Mutations in a minibinder against a Dyadobacter response regulator receiver domain-containing protein

Target sequence, possibly one domain of the protein: MKIEKIIYIVEDDIDDMLLISEAVKSVDRDIKIISCENGAELIEKIELTPGDQPSLILLDMNMPKMNGMETLQYIRSSRCFDHIPVVMLSTTNDFTLIESAYRAGVNTFYTKPIHYQDLKSIARELTSFFINGQYQTTED

Starting binder, 66 residues: MSEEELEEILRAFRELLRRNSGRDPREIMIEFLQELKESGLIDPQEILSPIARVFARYLAARQRRQ

Computed backbone of the complex, before any changes:
């Protein structure tokens, strides 16, 4: 029996949401994707649907209502959710902000790539590292 | 930044992670980011994703061993 793998994508920009979703589906079409426009919607969904627990949360930094940092802090403060892998994907290159994300407990932080092919590479890595558990190769 | 400079930075980061395997990896990442910031010579866009990739791979490998 196979446990269903669910990625929550939290992104307020519809174009970015669609590109990220397509990149994930291009790697593994069997991964269930649940889309949220902000952190408040994410939290509502994971609290109300315990059968759809995240295998991974892809979290944008800049969102209205509840931004990425606020969302990360909430997840890490909750005993119910503090174990869920959180990966941030953002346009920022500010070292201080990225440092703050790691202090708050993000698993890793990617700068949003310009080219779609790079987004597919990131999706492949995230699936390998956090979804399929097949990560054991060297950096070669 | 040159490919050689990038490889040297990534190699240093991998070695730092390896030598500090008893510490919280996030603390090691934070220290490394602070060193990169202080250097002032590195375009964040060129280095942050490669470093994130090294770190994510390290975390996954560490979880498998435990």
């Amino acid at each position: 029996m196979k446990i269903e793998k669910i990625i929550y994508i939290v992104e307020d920009d519809i174009d970015d949401m669609l590109l990220i979703s397509e990149a994930v589906k291009s790697v593994d079409r069997d991964i269930k994707i649940i889309s949220c426009e902000n952190g408040a919607e994410l939290i509502e969904k994971i609290e109300l649907t315990p059968g759809d627990q995240p295998s991974l949360i892809l979290l944008d930094m800049n969102m209205p209502k509840m931004n990425g940092m606020e969302t990360l802090q909430y997840i890490r403060s909750s005993r119910c959710f503090d174990h869920i892998p959180v990966v941030m994907l953002s346009t920022t290159n500010d070292f201080t902000l990225i440092e703050s994300a790691y202090r708050a407990g993000v698993n890793t932080f990617y700068t949003k790539p310009i080219h779609y092919q790079d987004l597919k590479s990131i999706a492949r890595e995230l699936t390998s590292f956090f979804i399929n558990g097949q990560y054991q190769t060297t950096e070669d | 930044m040159s490919e050689e400079e990038l490889e040297e930075i990534l190699r240093a980061f991998r070695e730092l992670l390896r030598r500090n395997s008893g510490r919280d990896p996030r603390e090691i990442m934070i220290e490394f980011l602070q060193e990169l910031k202080e250097s002032g010579l590195i375009d964040p866009q060129e280095i942050l994703s490669p470093i994130a990739r090294v770190f994510a791979r390290y975390l996954a490998a560490r979880q498998r061993r435990q």

Binder helix 2 lay against a target helix bearing Phe95, Glu99 and Tyr102. Binder helix 3 crossed the target strand carrying Thr108 and Tyr110 and reached target Glu125, Phe129 and Tyr135. All structures and outcomes were computed predictions, and binding was never measured. Each mutant was built from and compared with the best design up to that point, called the parent sequence.

1. The p.Met29Trp mutant ranked far worse than the starting sequence. Binder Met29, in helix 2, had rested against target Tyr102. With tryptophan the model found no reliable binding position, perhaps because the rigid indole did not fit where a flexible chain had.

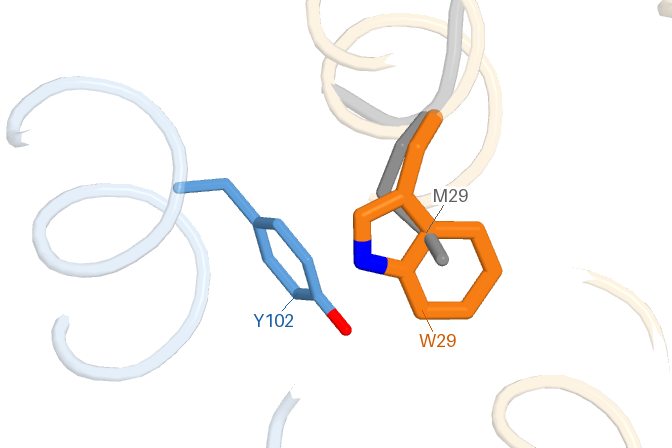
Binder p.Met29Trp laid onto the parent pose beside target Tyr102, with the old side chain gray, the new one orange and the target blue. Throughout, dashed lines are the polar contacts of just the one model drawn; the text goes by what most predictions agree on, which may be fewer bonds.

2. Together, p.Leu33Tyr and p.Ala61Ile were disfavored by the calculation. Binder Leu33 in helix 2 had touched target Phe95 and Tyr102, and Ala61 in helix 3 had touched target Tyr135. Either larger side chain could have caused crowding, but the mutant's placement was too uncertain to tell.

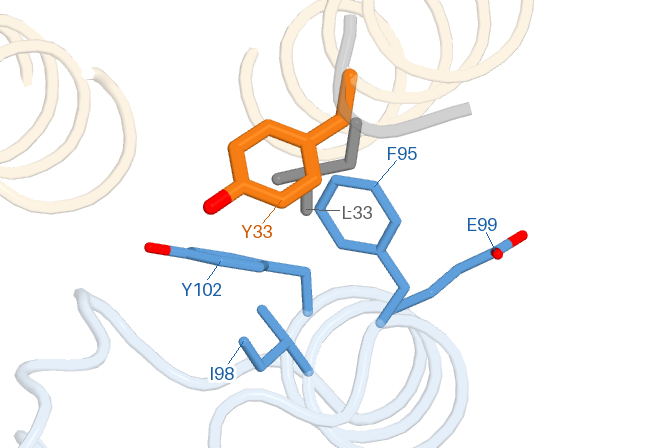
Binder p.Leu33Tyr with target Phe95, Ile98, Glu99 and Tyr102.

3. The p.Ala56Phe mutation was predicted to be very harmful. The alanine methyl, on binder helix 3, had sat against target Thr108 and Phe129. No dependable complex emerged for the mutant, suggesting that a phenyl ring was a poor fit there.

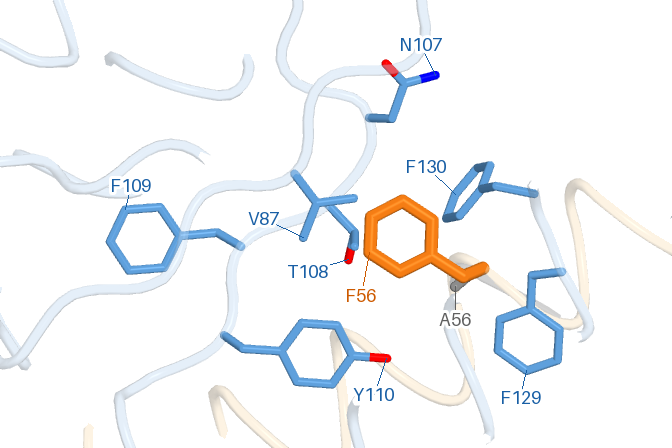
Binder p.Ala56Phe laid onto the parent pose, among target residues including Thr108, Tyr110, Phe129 and Phe130.

4. With p.Ile30Met, the design was less likely to bind, by the model. Binder Ile30 in helix 2 had contacted target Glu99, Tyr102 and Arg103, whereas the mutant could not be placed with confidence. Both residues are hydrophobic, so the branched shape may have mattered.

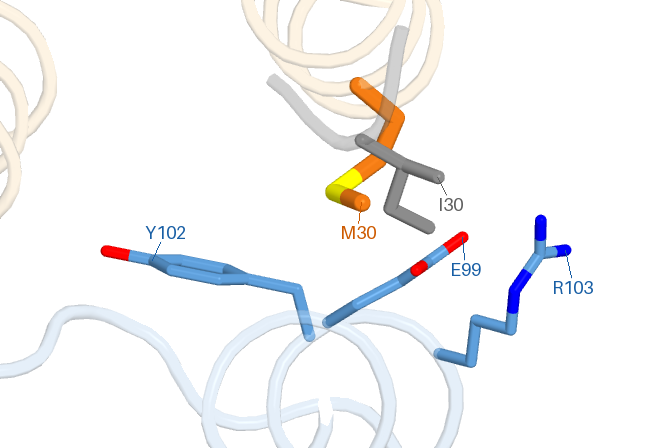
Binder p.Ile30Met with target Glu99, Tyr102 and Arg103.

5. The mutant carrying p.Asp43Asn and p.Arg57Ala ranked better and became the parent sequence. Binder loop position 43 made no consistent target contact before or after, and position 57 in helix 3 stayed against target Phe129. Binder Arg26 came near the like-charged target Arg76, hardly an obvious benefit. The contacts did not explain the gain, and neither mutation could be credited alone.

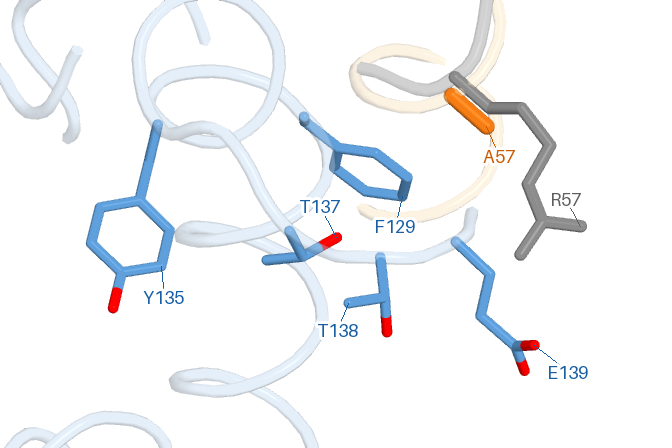
Binder p.Arg57Ala with target residues including Phe129, Tyr135 and Thr137.

6. The pair p.Leu36Asn and p.Gln45Leu was computed to be unfavorable. Binder Leu36 in helix 2 had covered target Phe95, a contact the polar asparagine did not keep. Position 45 in helix 3 still touched target Asn93, and binder Arg64 gained target Tyr135. Lost hydrophobic packing was a plausible cause, though not isolated.

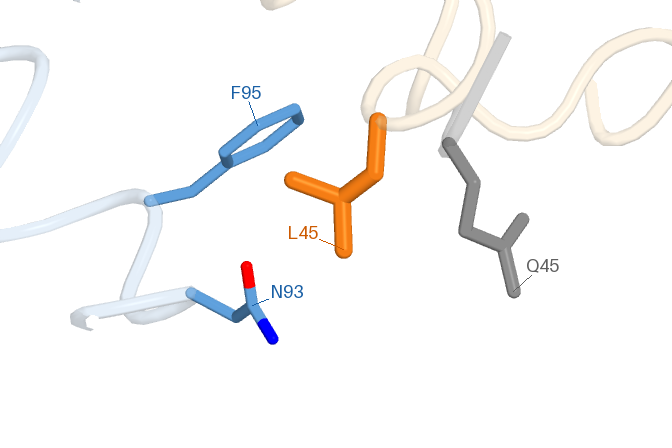
Binder p.Gln45Leu with target Asn93 and Phe95, the parent laid onto the mutant pose.

7. Combining p.Leu59Glu with p.Arg64Tyr, both in helix 3, gave a mutant that ranked worse. Binder Leu59 had touched target Asn107, but glutamate found no lasting partner. Binder Arg64 had only grazed target Asn132, while tyrosine lay against target Gly133 and Thr137. Binder Arg26 also left target Arg76 and met Tyr102. These gains may have been outweighed by replacing a nonpolar side chain with a charge.

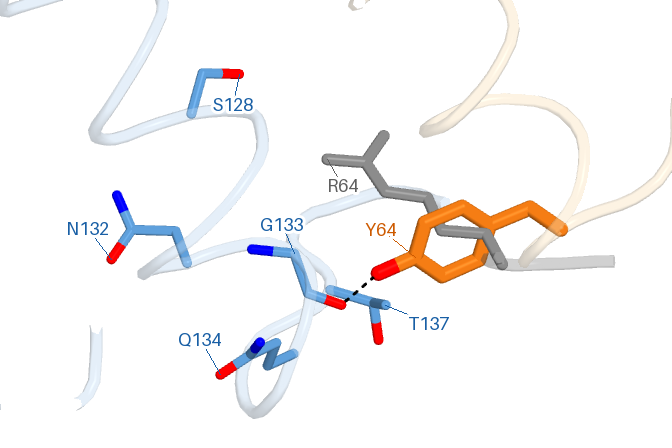
Binder p.Arg64Tyr with target residues including Asn132, Gly133 and Thr137.

8. The calculation strongly disfavored p.Leu33Ala with p.Ser49Gly. It gave no trustworthy pose. Alanine probably could not cover target Phe95 and Tyr102 as binder Leu33 had. Binder Ser49 had only brushed target Tyr110 and Thr111, but glycine could also have loosened helix 3.

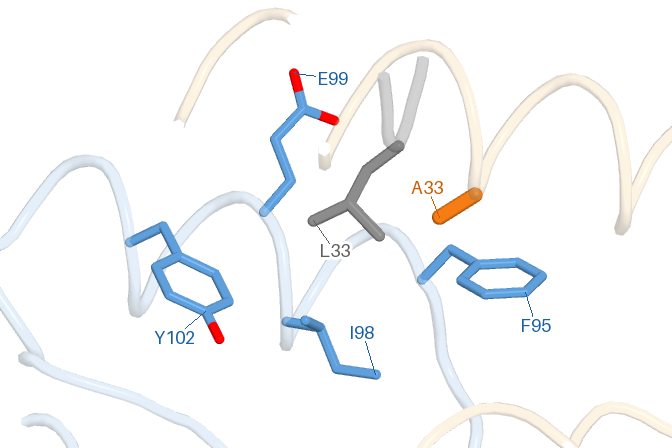
Binder p.Leu33Ala with target Phe95, Ile98, Glu99 and Tyr102.

9. The p.Ser49Pro mutation was predicted to be harmless, ranking about level with the parent sequence, which was retained. The faint contacts with target Tyr110 and Thr111 disappeared and had apparently contributed little. Proline may have been tolerated because it fell near the start of binder helix 3.

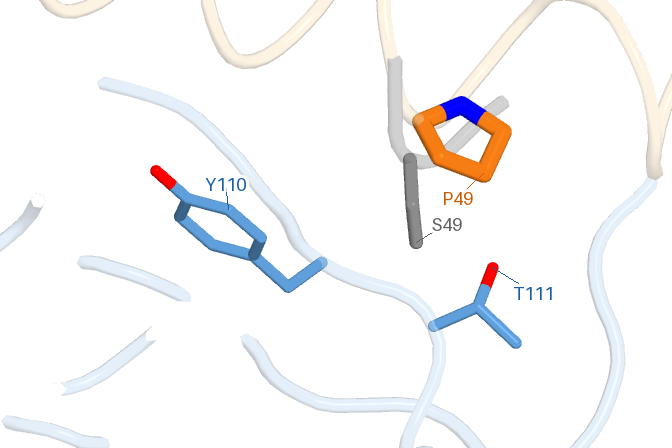
Binder p.Ser49Pro with target Tyr110 and Thr111.

10. The pair p.Ile42Glu and p.Ala56Leu was strongly favored by the calculation and was carried forward. Binder Leu56 kept alanine's contacts with target Thr108, Phe129 and Phe130 and added Tyr135. Binder loop position 42, previously without a steady partner, just reached target Asn93. Binder Arg26, Leu41 and Ser49 gained target Tyr102, Phe95 and Tyr110, respectively, while Arg26 left target Arg76 and Gly105, and Leu48 left target Asn93. Leucine plausibly filled an aromatic patch that could not accommodate phenylalanine, although its effect was not separated from that of Glu42.

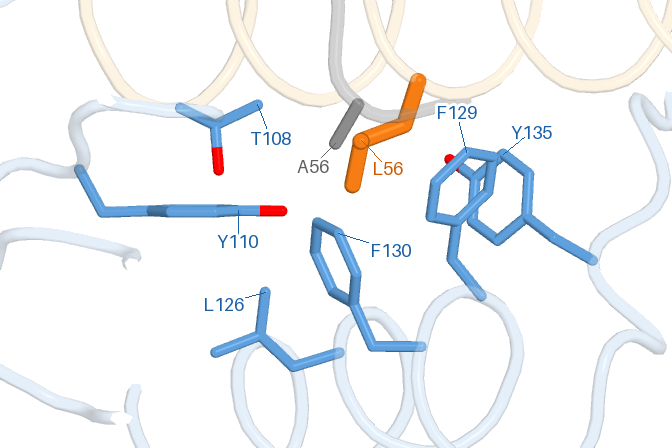
Binder p.Ala56Leu with target residues including Thr108, Phe129, Phe130 and Tyr135.

11. Introducing p.Leu48Gln and p.Ser49Lys made binding less likely, by the model. In helix 3, binder position 48 kept target Ile98 but lost Phe109. Binder Ser49 had touched target Tyr110 and hydrogen-bonded to the Thr111 backbone. Lysine instead formed a salt bridge with target Asp118, hydrogen-bonded to Ser121 and touched Ile122. These links may not have repaid the lost packing, or the loss of the hydrogen bond from binder Lys37 to target Thr96.

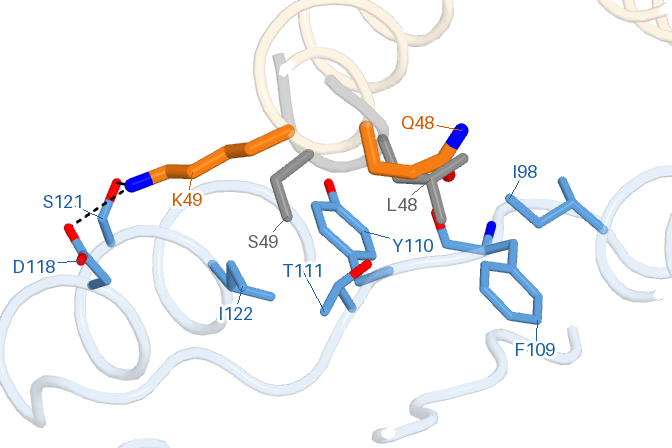
Binder p.Leu48Gln and p.Ser49Lys with target residues including Ile98, Phe109, Tyr110, Asp118 and Ser121.

12. The mutant with p.Leu36Trp and p.Asn43Ser ranked far worse. Binder Trp36 still met target Phe95, while Ser43 lost asparagine's slight contact with target Asn93. Binder Gln45 gained a hydrogen bond to that residue, but Lys37, Leu41 and Phe55 lost their links to target Thr96, Phe95 and Thr108, respectively. The bulky indole may have displaced its neighbors, though the loop mutation could have contributed.

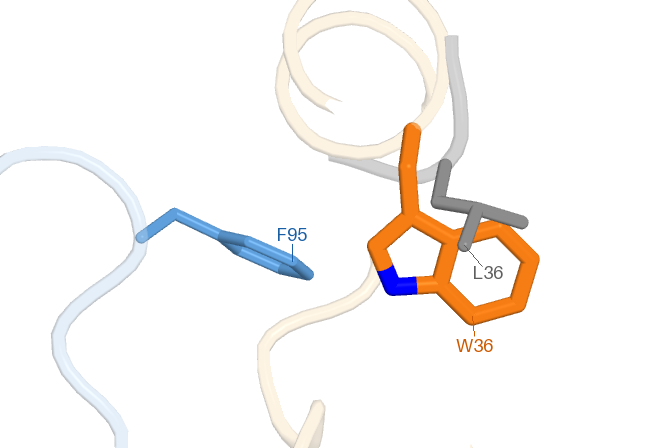
Binder p.Leu36Trp with target Phe95.

13. On its own, p.Leu59Val was computed to be unfavorable. Both side chains touched target Phe129, but binder Arg26 lost target Tyr102 and binder Phe55 lost target Thr108. Valine is shorter and less suited to a helix, so it may have altered how the binder sat.

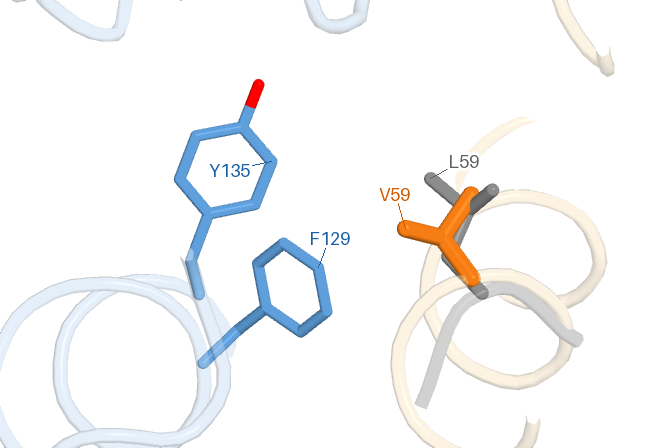
Binder p.Leu59Val with target Phe129 and Tyr135.

14. Jointly, p.Pro44His and p.Leu59Trp were predicted to be very harmful. Pro44, in the binder loop, had nestled against target Asn93, Phe95 and Ile98, and histidine held none of them. Binder Trp59 gave up target Phe129 and only skimmed Asn107 and Tyr135. Target Phe95 gained binder Glu42 and Leu48 but lost Leu41. Both mutations removed packing, so either could have been responsible.

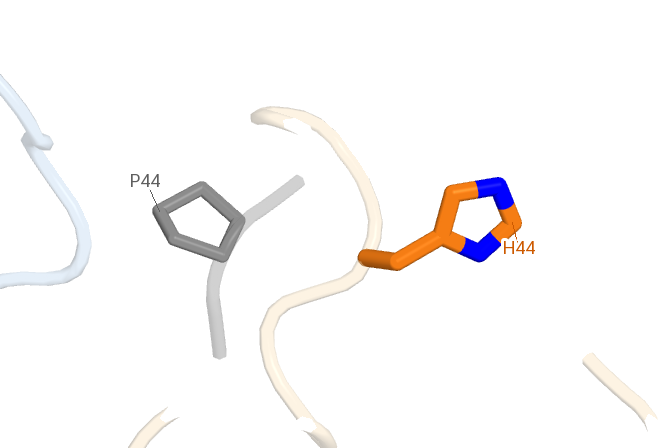
Binder p.Pro44His, the parent laid onto the mutant pose, with no target residue near enough to draw.

15. The combination of p.Leu33Thr and p.Leu48Tyr was much less likely to bind, by the model. Binder position 33 kept target Phe95 but exchanged Tyr102 for Glu99, and position 48 kept target Ile98 but exchanged Phe109 for Phe95. Despite some new contacts elsewhere, binder Ser49, Phe55 and Leu56 lost target Tyr110, Thr108 and Tyr135, respectively, suggesting a poorer seating of helix 3.

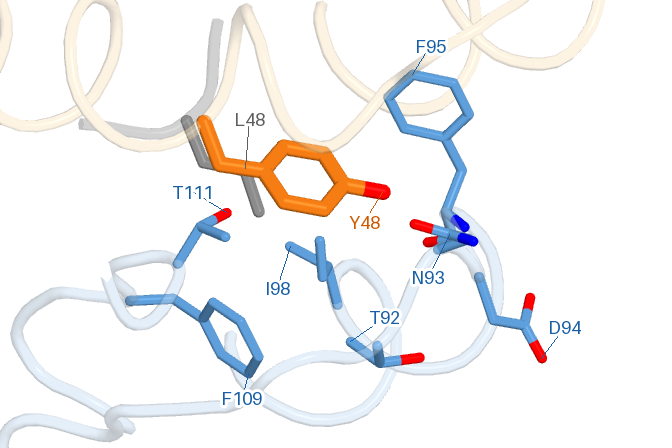
Binder p.Leu48Tyr with target residues including Asn93, Phe95, Ile98 and Phe109.

16. The p.Lys37Pro mutation was computed to be highly unfavorable. Proline still touched target Phe95 but could not supply lysine's hydrogen bond to target Thr96. It probably also distorted binder helix 2, which would fit the distant losses between binder Phe55 and target Thr108, and between binder Leu56 and Ala60 and target Tyr135.

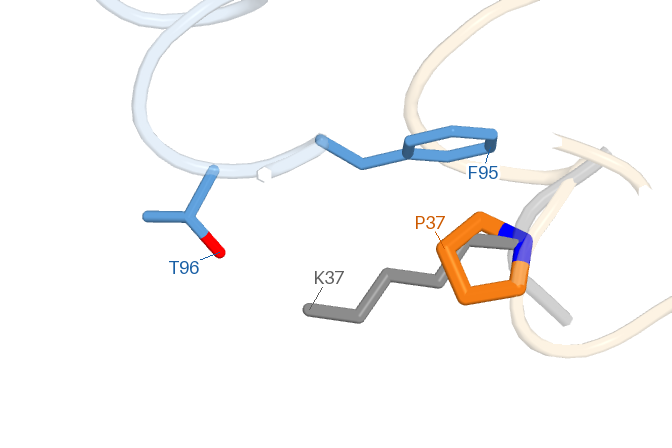
Binder p.Lys37Pro with target Phe95 and Thr96.

17. The p.Ala52Asn mutant ranked better and was kept. In binder helix 3, asparagine preserved alanine's contact with target Tyr110 and added a hydrogen bond to the backbone of target Phe109, while binder Ser49 lost its packing against Tyr110. The short amide probably helped by satisfying an exposed backbone group of the strand.

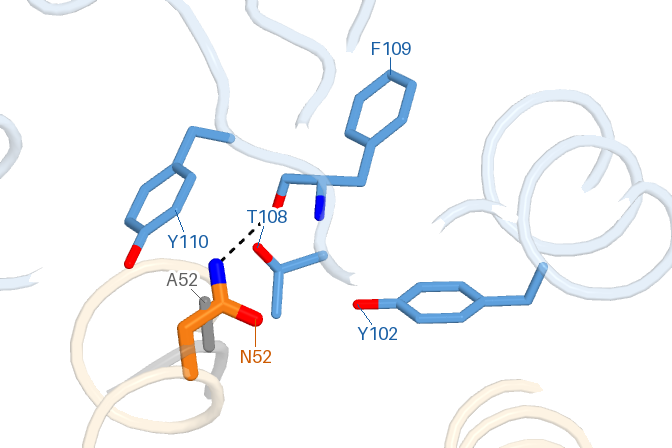
Binder p.Ala52Asn with target Tyr102, Thr108, Phe109 and Tyr110.

The best design carried p.Ile42Glu, p.Asp43Asn, p.Ala52Asn, p.Ala56Leu and p.Arg57Ala. It ranked far better than the start, and its interface was predicted with confidence.

Final binder: MSEEELEEILRAFRELLRRNSGRDPREIMIEFLQELKESGLENPQEILSPINRVFLAYLAARQRRQ

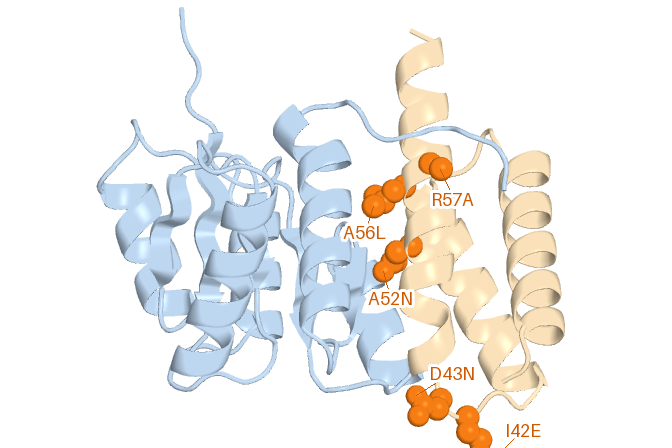
The final complex, with the target pale blue, the binder pale orange and side chains differing from the start as orange spheres.

The predictions favored medium-sized nonpolar side chains over two aromatic patches on the target. Binder Met29, Ile30, Leu33, Leu36, Pro44 and Leu48 covered the patch of target Phe95, Ile98 and Tyr102, while binder Leu56, Leu59 and Ala60 covered that of target Phe129, Phe130 and Tyr135. Single mutations supported two polar positions: binder Asn52, bonding to the target strand, and Lys37, bonding to target Thr96. The salt bridge from binder Arg53 to target Glu125 appeared in both the first and final designs but was never tested.

The calculations disfavored large aromatics at binder positions 29 and 56, methionine at 30, proline at 37 and valine at 59. They also disfavored every mutant that replaced Leu33, Leu36, Pro44 or Leu48, although those were changed only in pairs. Overall, they favored a close nonpolar fit and well-placed hydrogen bonds over sheer bulk.